# Substitutions in a minibinder against a Sphingobacterium ferric uptake regulator family protein

The target is a ferric uptake regulator family protein from Sphingobacterium: MELLAKRNYYVTFKRILETVHAAGHKLTRQREIIIQTICKLKIVDDVEQIWLRLKDEFDIALATIYSTIKLLCSLGLMGIRYQTDTRKRIYELANR

The starting minibinder is: SEEERLRRYYELGRRVVREGRSPEEALEEARRAGVTERELFAFFDGVEAELEREVGRRDDWFELLDLMDDVFDGAEELIEEIRRRAQ

This is the structural model for those sequences.
């Protein structure tokens, strides 16, 4: 419960923000919120559910969430897994 | 009371983030006051609650995340000390 699990979340969040920044990409308020949400979920099986969670509190477009996920994938920070029986893409934080 | 102490540590955690108070100093005060493991987790809950409010609202977000490293370092040392006393 523990302190280790909590620490791993914050270490992961910080590492992702640092990697995005070091790669020359701007960390807008919207990107930070999206990345934090992804770190809390770890696995994203419905990108629109992230948008529905955030759009009432923040001015974030669905396209911005997809572009952030694409960016994280391009940097090796997220991977894509396919569920063949549903034909769904599942995005998940990379184990690196 | 136990409830009163839990609330106090929760608010201390919120103040660390909100006011930028040194986590090391806050945790040392807690150590001297005989903080329990339950009270230390209340402190951490307060830190998390205030940090959650600040995401996307402040330009100094990296500095807030650096603060969390100090919080974890101090809390890990203190939890080990508390557990040793219980043996």
């Amino acid at each position: 419960m523990e302190l280790l699990a909590k620490r791993n979340y914050y270490v992961t969040f910080k590492r992702i923000l640092e990697t995005v920044h070091a790669a020359g990409h701007k960390l807008t308020r919207q990107r930070e919120i999206i990345i934090q949400t992804i770190c809390k979920l770890k696995i994203v099986d419905d990108v629109e559910q992230i948008w529905l969670r955030l759009k009432d509190e923040f001015d974030i477009a669905l396209a911005t969430i997809y572009s952030t996920i694409k960016l994280l994938c391009s940097l090796g920070l997220m991977g894509i897994r396919y569920q063949t029986d549903t034909r769904k893409r599942i995005y998940e934080l990379a184990n690196r | 009371s136990e409830e009163e102490r839990l609330r106090r540590y929760y608010e201390l955690g919120r103040r660390v983030v909100r006011e930028g108070r040194s986590p090391e100093e806050a945790l040392e005060e807690a150590r001297r006051a005989g903080v329990t493991e339950r009270e230390l987790f209340a402190f951490f809950d307060g830190v998390e609650a205030e940090l959650e409010r600040e995401v996307g609202r402040r330009d100094d977000w990296f500095e807030l995340l650096d603060l969390m490293d100090d919080v974890f370092d101090g809390a890990e040392e203190l939890i080990e000390e508390i557990r040793r006393r219980a043996q």

All structures and binding effects described here are computed predictions, and none has been measured.

## L51F

Leu51, in the binder's third helix, rests against the target's Tyr10. What does phenylalanine do in its place?

Predicted binding is much stronger, and this design becomes the baseline. Phe51 keeps Tyr10 and reaches target Phe13, while the binder's Glu48 trades packing on Tyr10 for a hydrogen bond. The larger ring probably fills the space beside these two aromatic residues better.

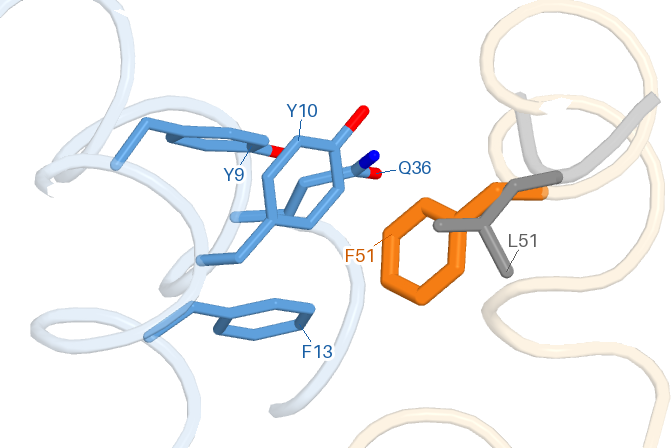
L51F, with the old side chain gray, the new one orange, and target Tyr9, Tyr10, Phe13 and Gln36 blue. Only one of the repeated predictions is pictured each time, with dashes for its possible hydrogen bonds; some don't hold up in repeat predictions, and the text doesn't count them.

## D66I

Asp66, in the binder's fourth helix, forms a salt bridge with target Lys14. How does isoleucine compare?

The substitution is predicted to impair binding, so Asp66 stays. Ile66 only grazes Lys14, and a salt bridge between binder Arg57 and target Glu57 also disappears. Lost charge pairing is the likely cost.

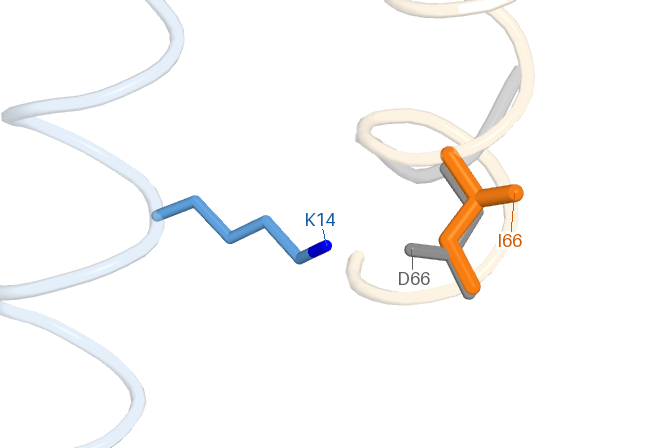
D66I beside target Lys14.

## I79L

Further along the fourth helix, the binder's Ile79 touches target Leu3. Does switching to leucine matter?

Predicted affinity is essentially unchanged, and the baseline keeps Ile79. Leu79 also touches Leu3, suggesting that either hydrophobic shape serves here.

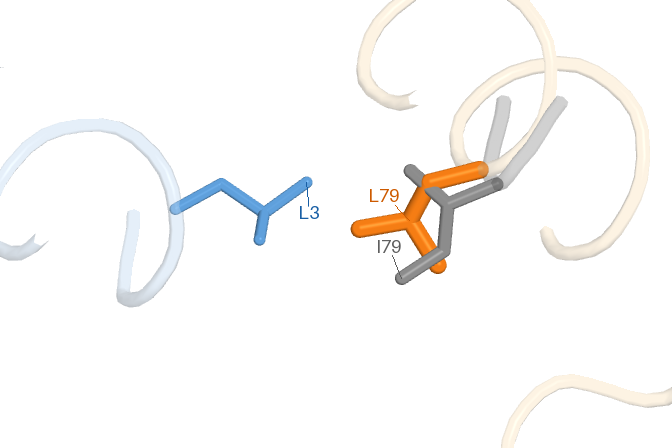
I79L beside target Leu3.

## F44I

The binder's Phe44, in the third helix, lies against target Leu3 and Lys6. What follows when it becomes isoleucine?

The result is a predicted gain, and F44I joins the baseline. Ile44 retains only Lys6, but binder Phe72 now meets Leu3, and binder Glu48 and Leu65 pack against target Tyr10. A smaller side chain may let its neighbours settle closer.

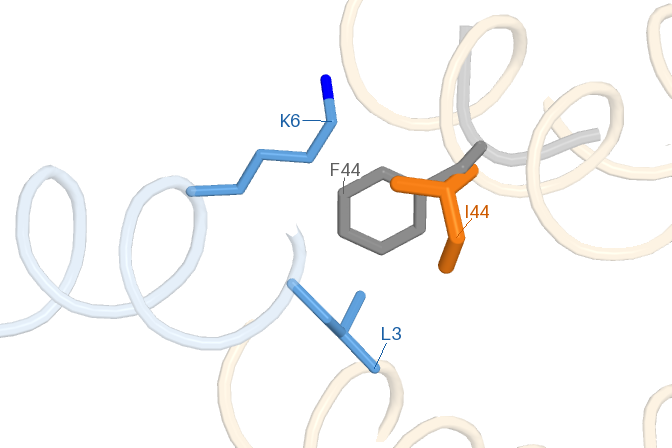
F44I with target Leu3 and Lys6.

## E48Y

Glu48, in the binder's third helix, packs against target Lys6 and Tyr10, with a salt bridge to the first and a hydrogen bond to the second. What is the effect of tyrosine?

By the model, this design is far less likely to bind, and it is set aside. No reliable bound arrangement emerges, so its contacts are unknown. Tyrosine cannot supply the negative charge, and its bulk may add to the problem.

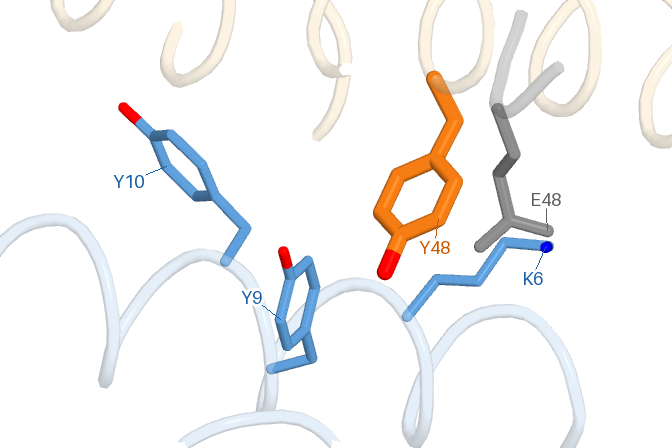
E48Y with target Lys6, Tyr9 and Tyr10.

## E52T

One turn along, the binder's Glu52 hydrogen-bonds to target Gln36 and forms a salt bridge with target Lys40. How does threonine fare?

Predicted affinity decreases, so Glu52 remains. Thr52 makes a hydrogen bond to Lys40 but loses the one to Gln36. A short, neutral side chain seems only a partial replacement for glutamate's reach and charge.

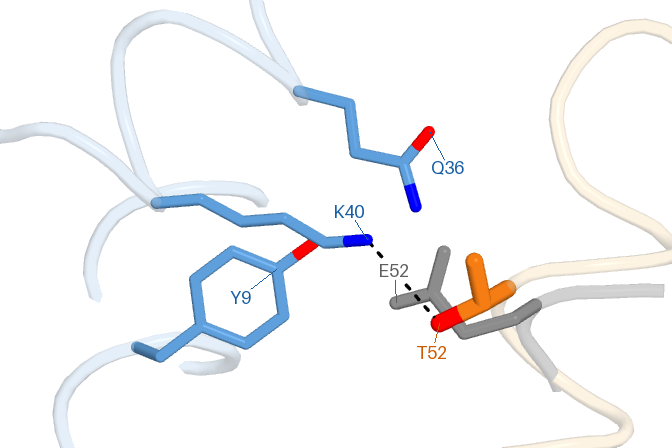
E52T with target Tyr9, Gln36 and Lys40.

## L65D

Leu65, in the binder's fourth helix, sits among target Tyr10, Phe13 and Lys14. What happens with aspartate here?

A large predicted loss follows, and Leu65 is kept. Asp65 forms a salt bridge with Lys14 and hydrogen-bonds to Tyr10, but it leaves Phe13, and binder Glu48 loses its hold on Tyr10. The new polar bonds probably cannot repay the cost of stripping water from a charge placed among aromatic rings.

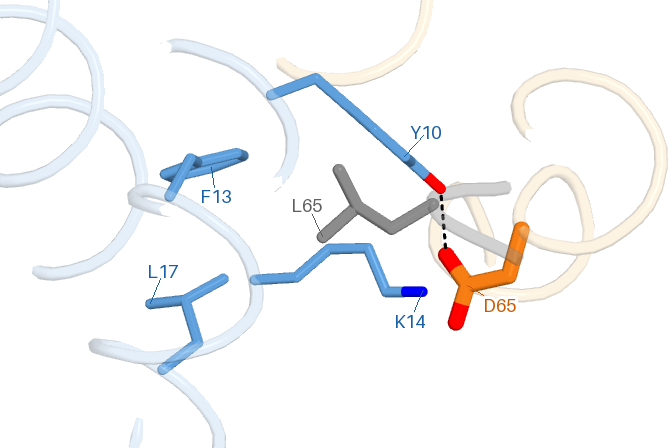
L65D with target Tyr10, Phe13, Lys14 and Leu17.

## E48N

The baseline's Glu48 still links the third helix to target Lys6 and Tyr10. What does the smaller, neutral asparagine do?

Predicted binding is much weaker, and Glu48 stays. The model cannot place this binder with confidence. Since a large and a small neutral replacement both fare badly, glutamate's charge and length are probably what count.

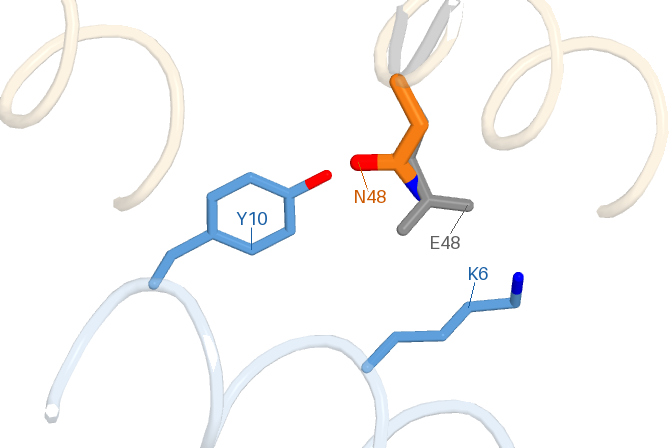
E48N laid onto the earlier design's pose, with target Lys6 and Tyr10.

## M68V

Met68, in the binder's fourth helix, leans on target Tyr10. How does valine change the prediction?

This design is less likely to bind, by the model, and is not kept. Val68 still touches Tyr10, but binder Asp69 loses its salt bridge to target Lys14, and binder Trp61 parts from target Leu17. Valine's shorter reach and lower helix preference may disturb the fit along this helix.

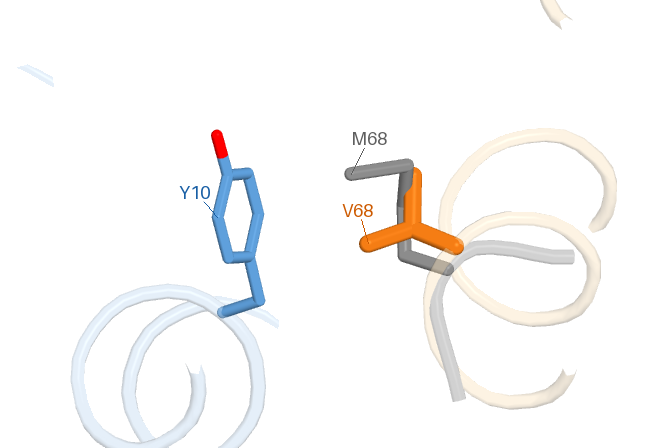
M68V beside target Tyr10.

## F72Y

The binder's Phe72, also in the fourth helix, nestles among target Leu3, Lys6, Arg7 and Tyr10. What does tyrosine's added hydroxyl do?

Predicted affinity decreases sharply, so the baseline retains Phe72. Tyr72 touches the same residues, yet binder Glu48 loses its hydrogen bond to Tyr10, and binder Leu65 pulls away from target Tyr10 and Phe13. The hydroxyl may be hard to accommodate without unsettling nearby contacts.

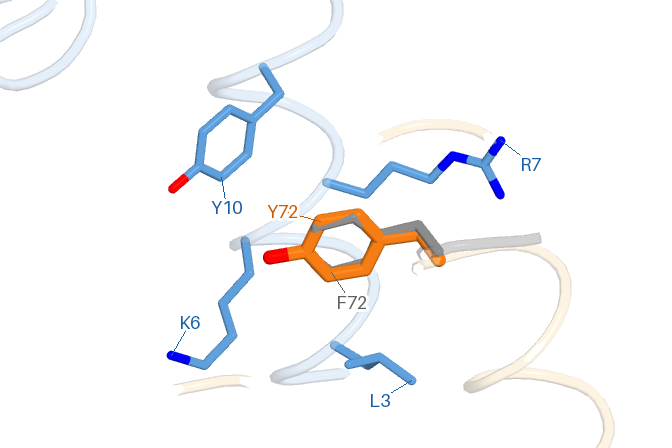
F72Y with target Leu3, Lys6, Arg7 and Tyr10.

## F62W

Early in the fourth helix, the binder's Phe62 contacts target Leu17, Glu18 and His21. Does tryptophan make a difference?

Predicted binding stays about level, and Phe62 is retained. Trp62 keeps Glu18 and His21 and exchanges Leu17 for target Leu27, apparently an even hydrophobic trade.

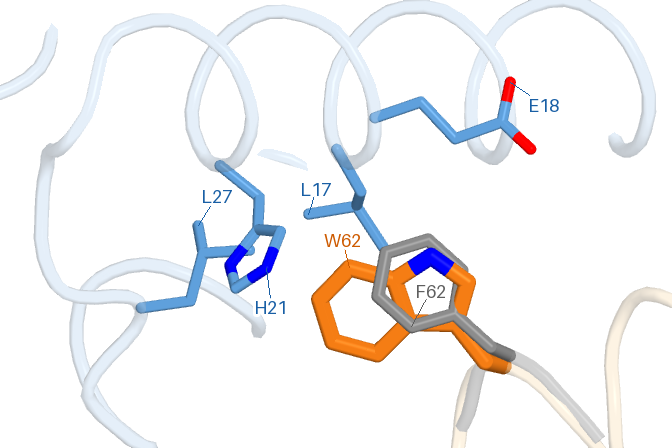
F62W with target Leu17, Glu18, His21 and Leu27.

## W61L

Next door, the binder's Trp61 touches target Leu17, Leu27 and Glu32, and hydrogen-bonds to Glu32. What comes of replacing it with leucine?

The substitution is predicted to improve binding and enters the baseline. Leu61 gives up Leu27 and the hydrogen bond, stays against Leu17 and Glu32, and picks up target Phe13. A compact fit beside Phe13 seems worth more than the contacts surrendered.

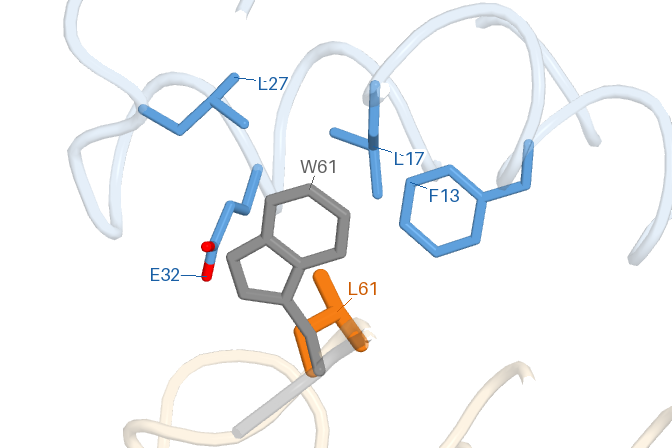
W61L with target Phe13, Leu17, Leu27 and Glu32.

## R83H

Arg83, late in the binder's fourth helix, makes no lasting contact with the target. What does histidine change?

There is no clear predicted gain or loss, and Arg83 stays. His83 also lacks a consistent partner, which probably explains the tolerance.

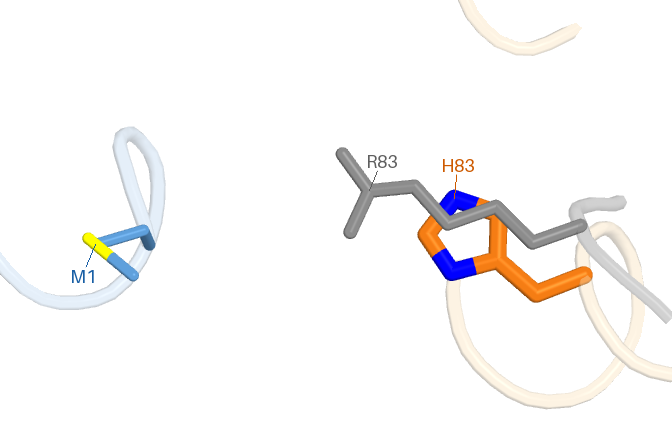
R83H with target Met1.

## F51S

In the third helix, the baseline's Phe51 lies against target Tyr10 and Phe13. How does serine perform there?

It is predicted to impair binding severely, and Phe51 remains. Ser51 has no stable target contact, the binder shifts, and its Leu61 loses Phe13 while its Asp69 loses target Arg7. The order of serine, leucine and phenylalanine suggests that this position rewards hydrophobic bulk.

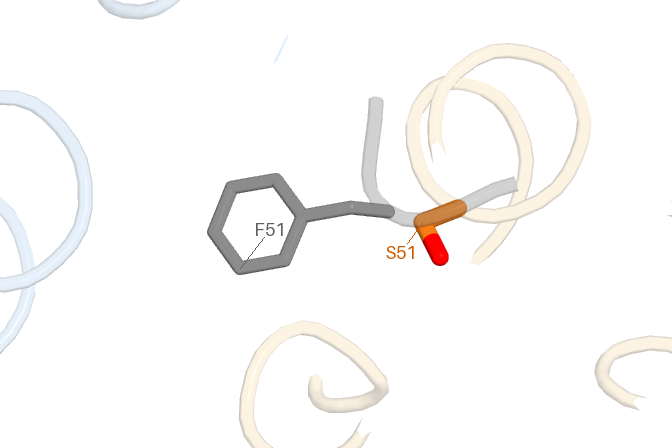
F51S with the old binder laid onto the new pose and no target residue close enough to draw.

## D73N

Asp73, in the binder's fourth helix, forms a salt bridge with target Arg7. What if it becomes neutral asparagine?

Predicted affinity barely moves, and the baseline keeps Asp73. Asn73 hydrogen-bonds to Arg7, which seems to be enough, even though binder Asp69 loses a backbone hydrogen bond with Arg7 and its salt bridge to target Lys14.

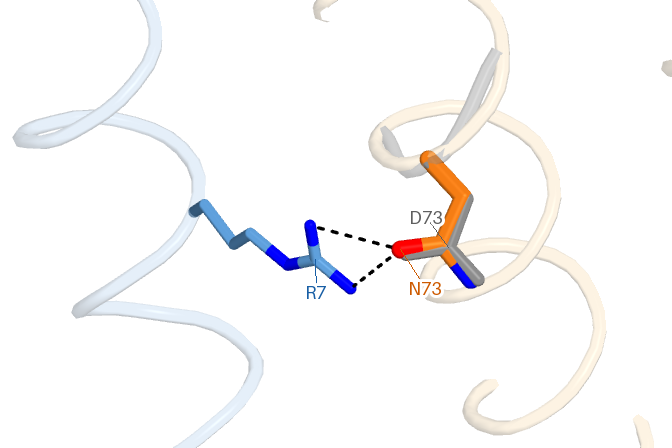
D73N beside target Arg7.

## R57Q

Arg57, in the loop between the binder's third and fourth helices, makes a backbone hydrogen bond to target Arg29. How does glutamine compare?

By the model, this design is about as likely to bind, and Arg57 is left in place. Gln57 makes the same bond, as expected for a contact that relies on the backbone.

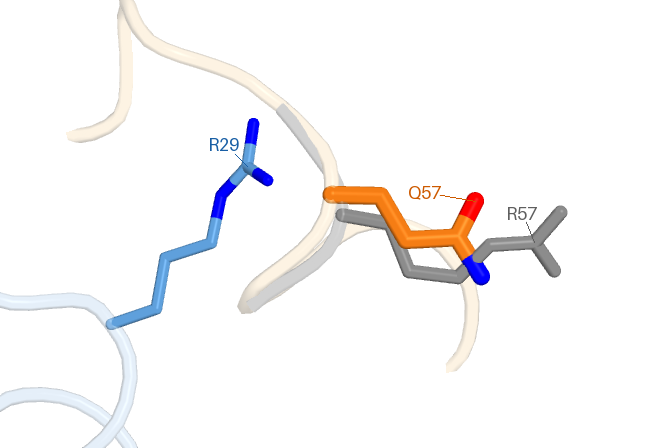
R57Q beside target Arg29.

## R58W

In the same loop, the binder's Arg58 only brushes target Arg29. What does tryptophan bring?

The predicted loss is large, and the substitution is dropped. Trp58 packs against target Phe13, Leu17, Glu32 and Gln36 and hydrogen-bonds to Glu32, but the binder now docks differently. Tryptophan may compete for the patch that binder Leu61 occupies, displacing a better overall arrangement.

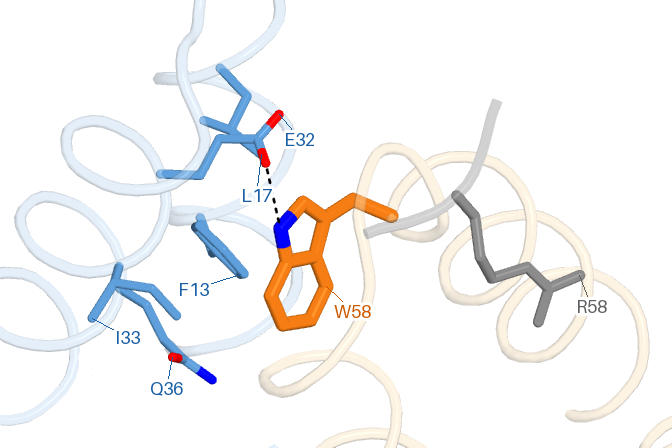
R58W with the old binder laid onto the new pose, showing target Phe13, Leu17, Glu32, Ile33 and Gln36.

## L51F, F44I and W61L together

The best design carries these three substitutions, and its predicted binding is much stronger than that of the starting design.

Its sequence is: SEEERLRRYYELGRRVVREGRSPEEALEEARRAGVTERELFAFIDGVEAEFEREVGRRDDLFELLDLMDDVFDGAEELIEEIRRRAQ

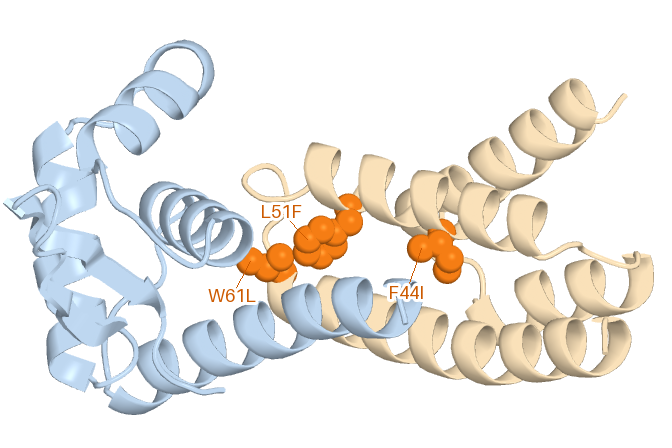
The final complex, with the target pale blue, the binder pale orange, and side chains that differ from the start as orange spheres.

The predictions favor a hydrophobic face, formed by the binder's third and fourth helices, over target Leu3, Tyr10, Phe13 and Leu17. On the binder, that means phenylalanine at 51 and 72, leucine at 65, and methionine over valine at 68. Bigger is not always better, since isoleucine at 44 and leucine at 61 outrank the aromatic residues they replace.

Around this face, the predictions favor acidic binder residues opposite target lysines: Glu48 with Lys6 above all, then Glu52 with Lys40 and Asp66 with Lys14. Binder positions 57, 62, 73, 79 and 83 tolerate the substitutions tried. The predictions argue against losing glutamate at 48, putting polar groups at 51, 65 or 72, and placing tryptophan at loop position 58, where new contacts come at the price of a different docking arrangement.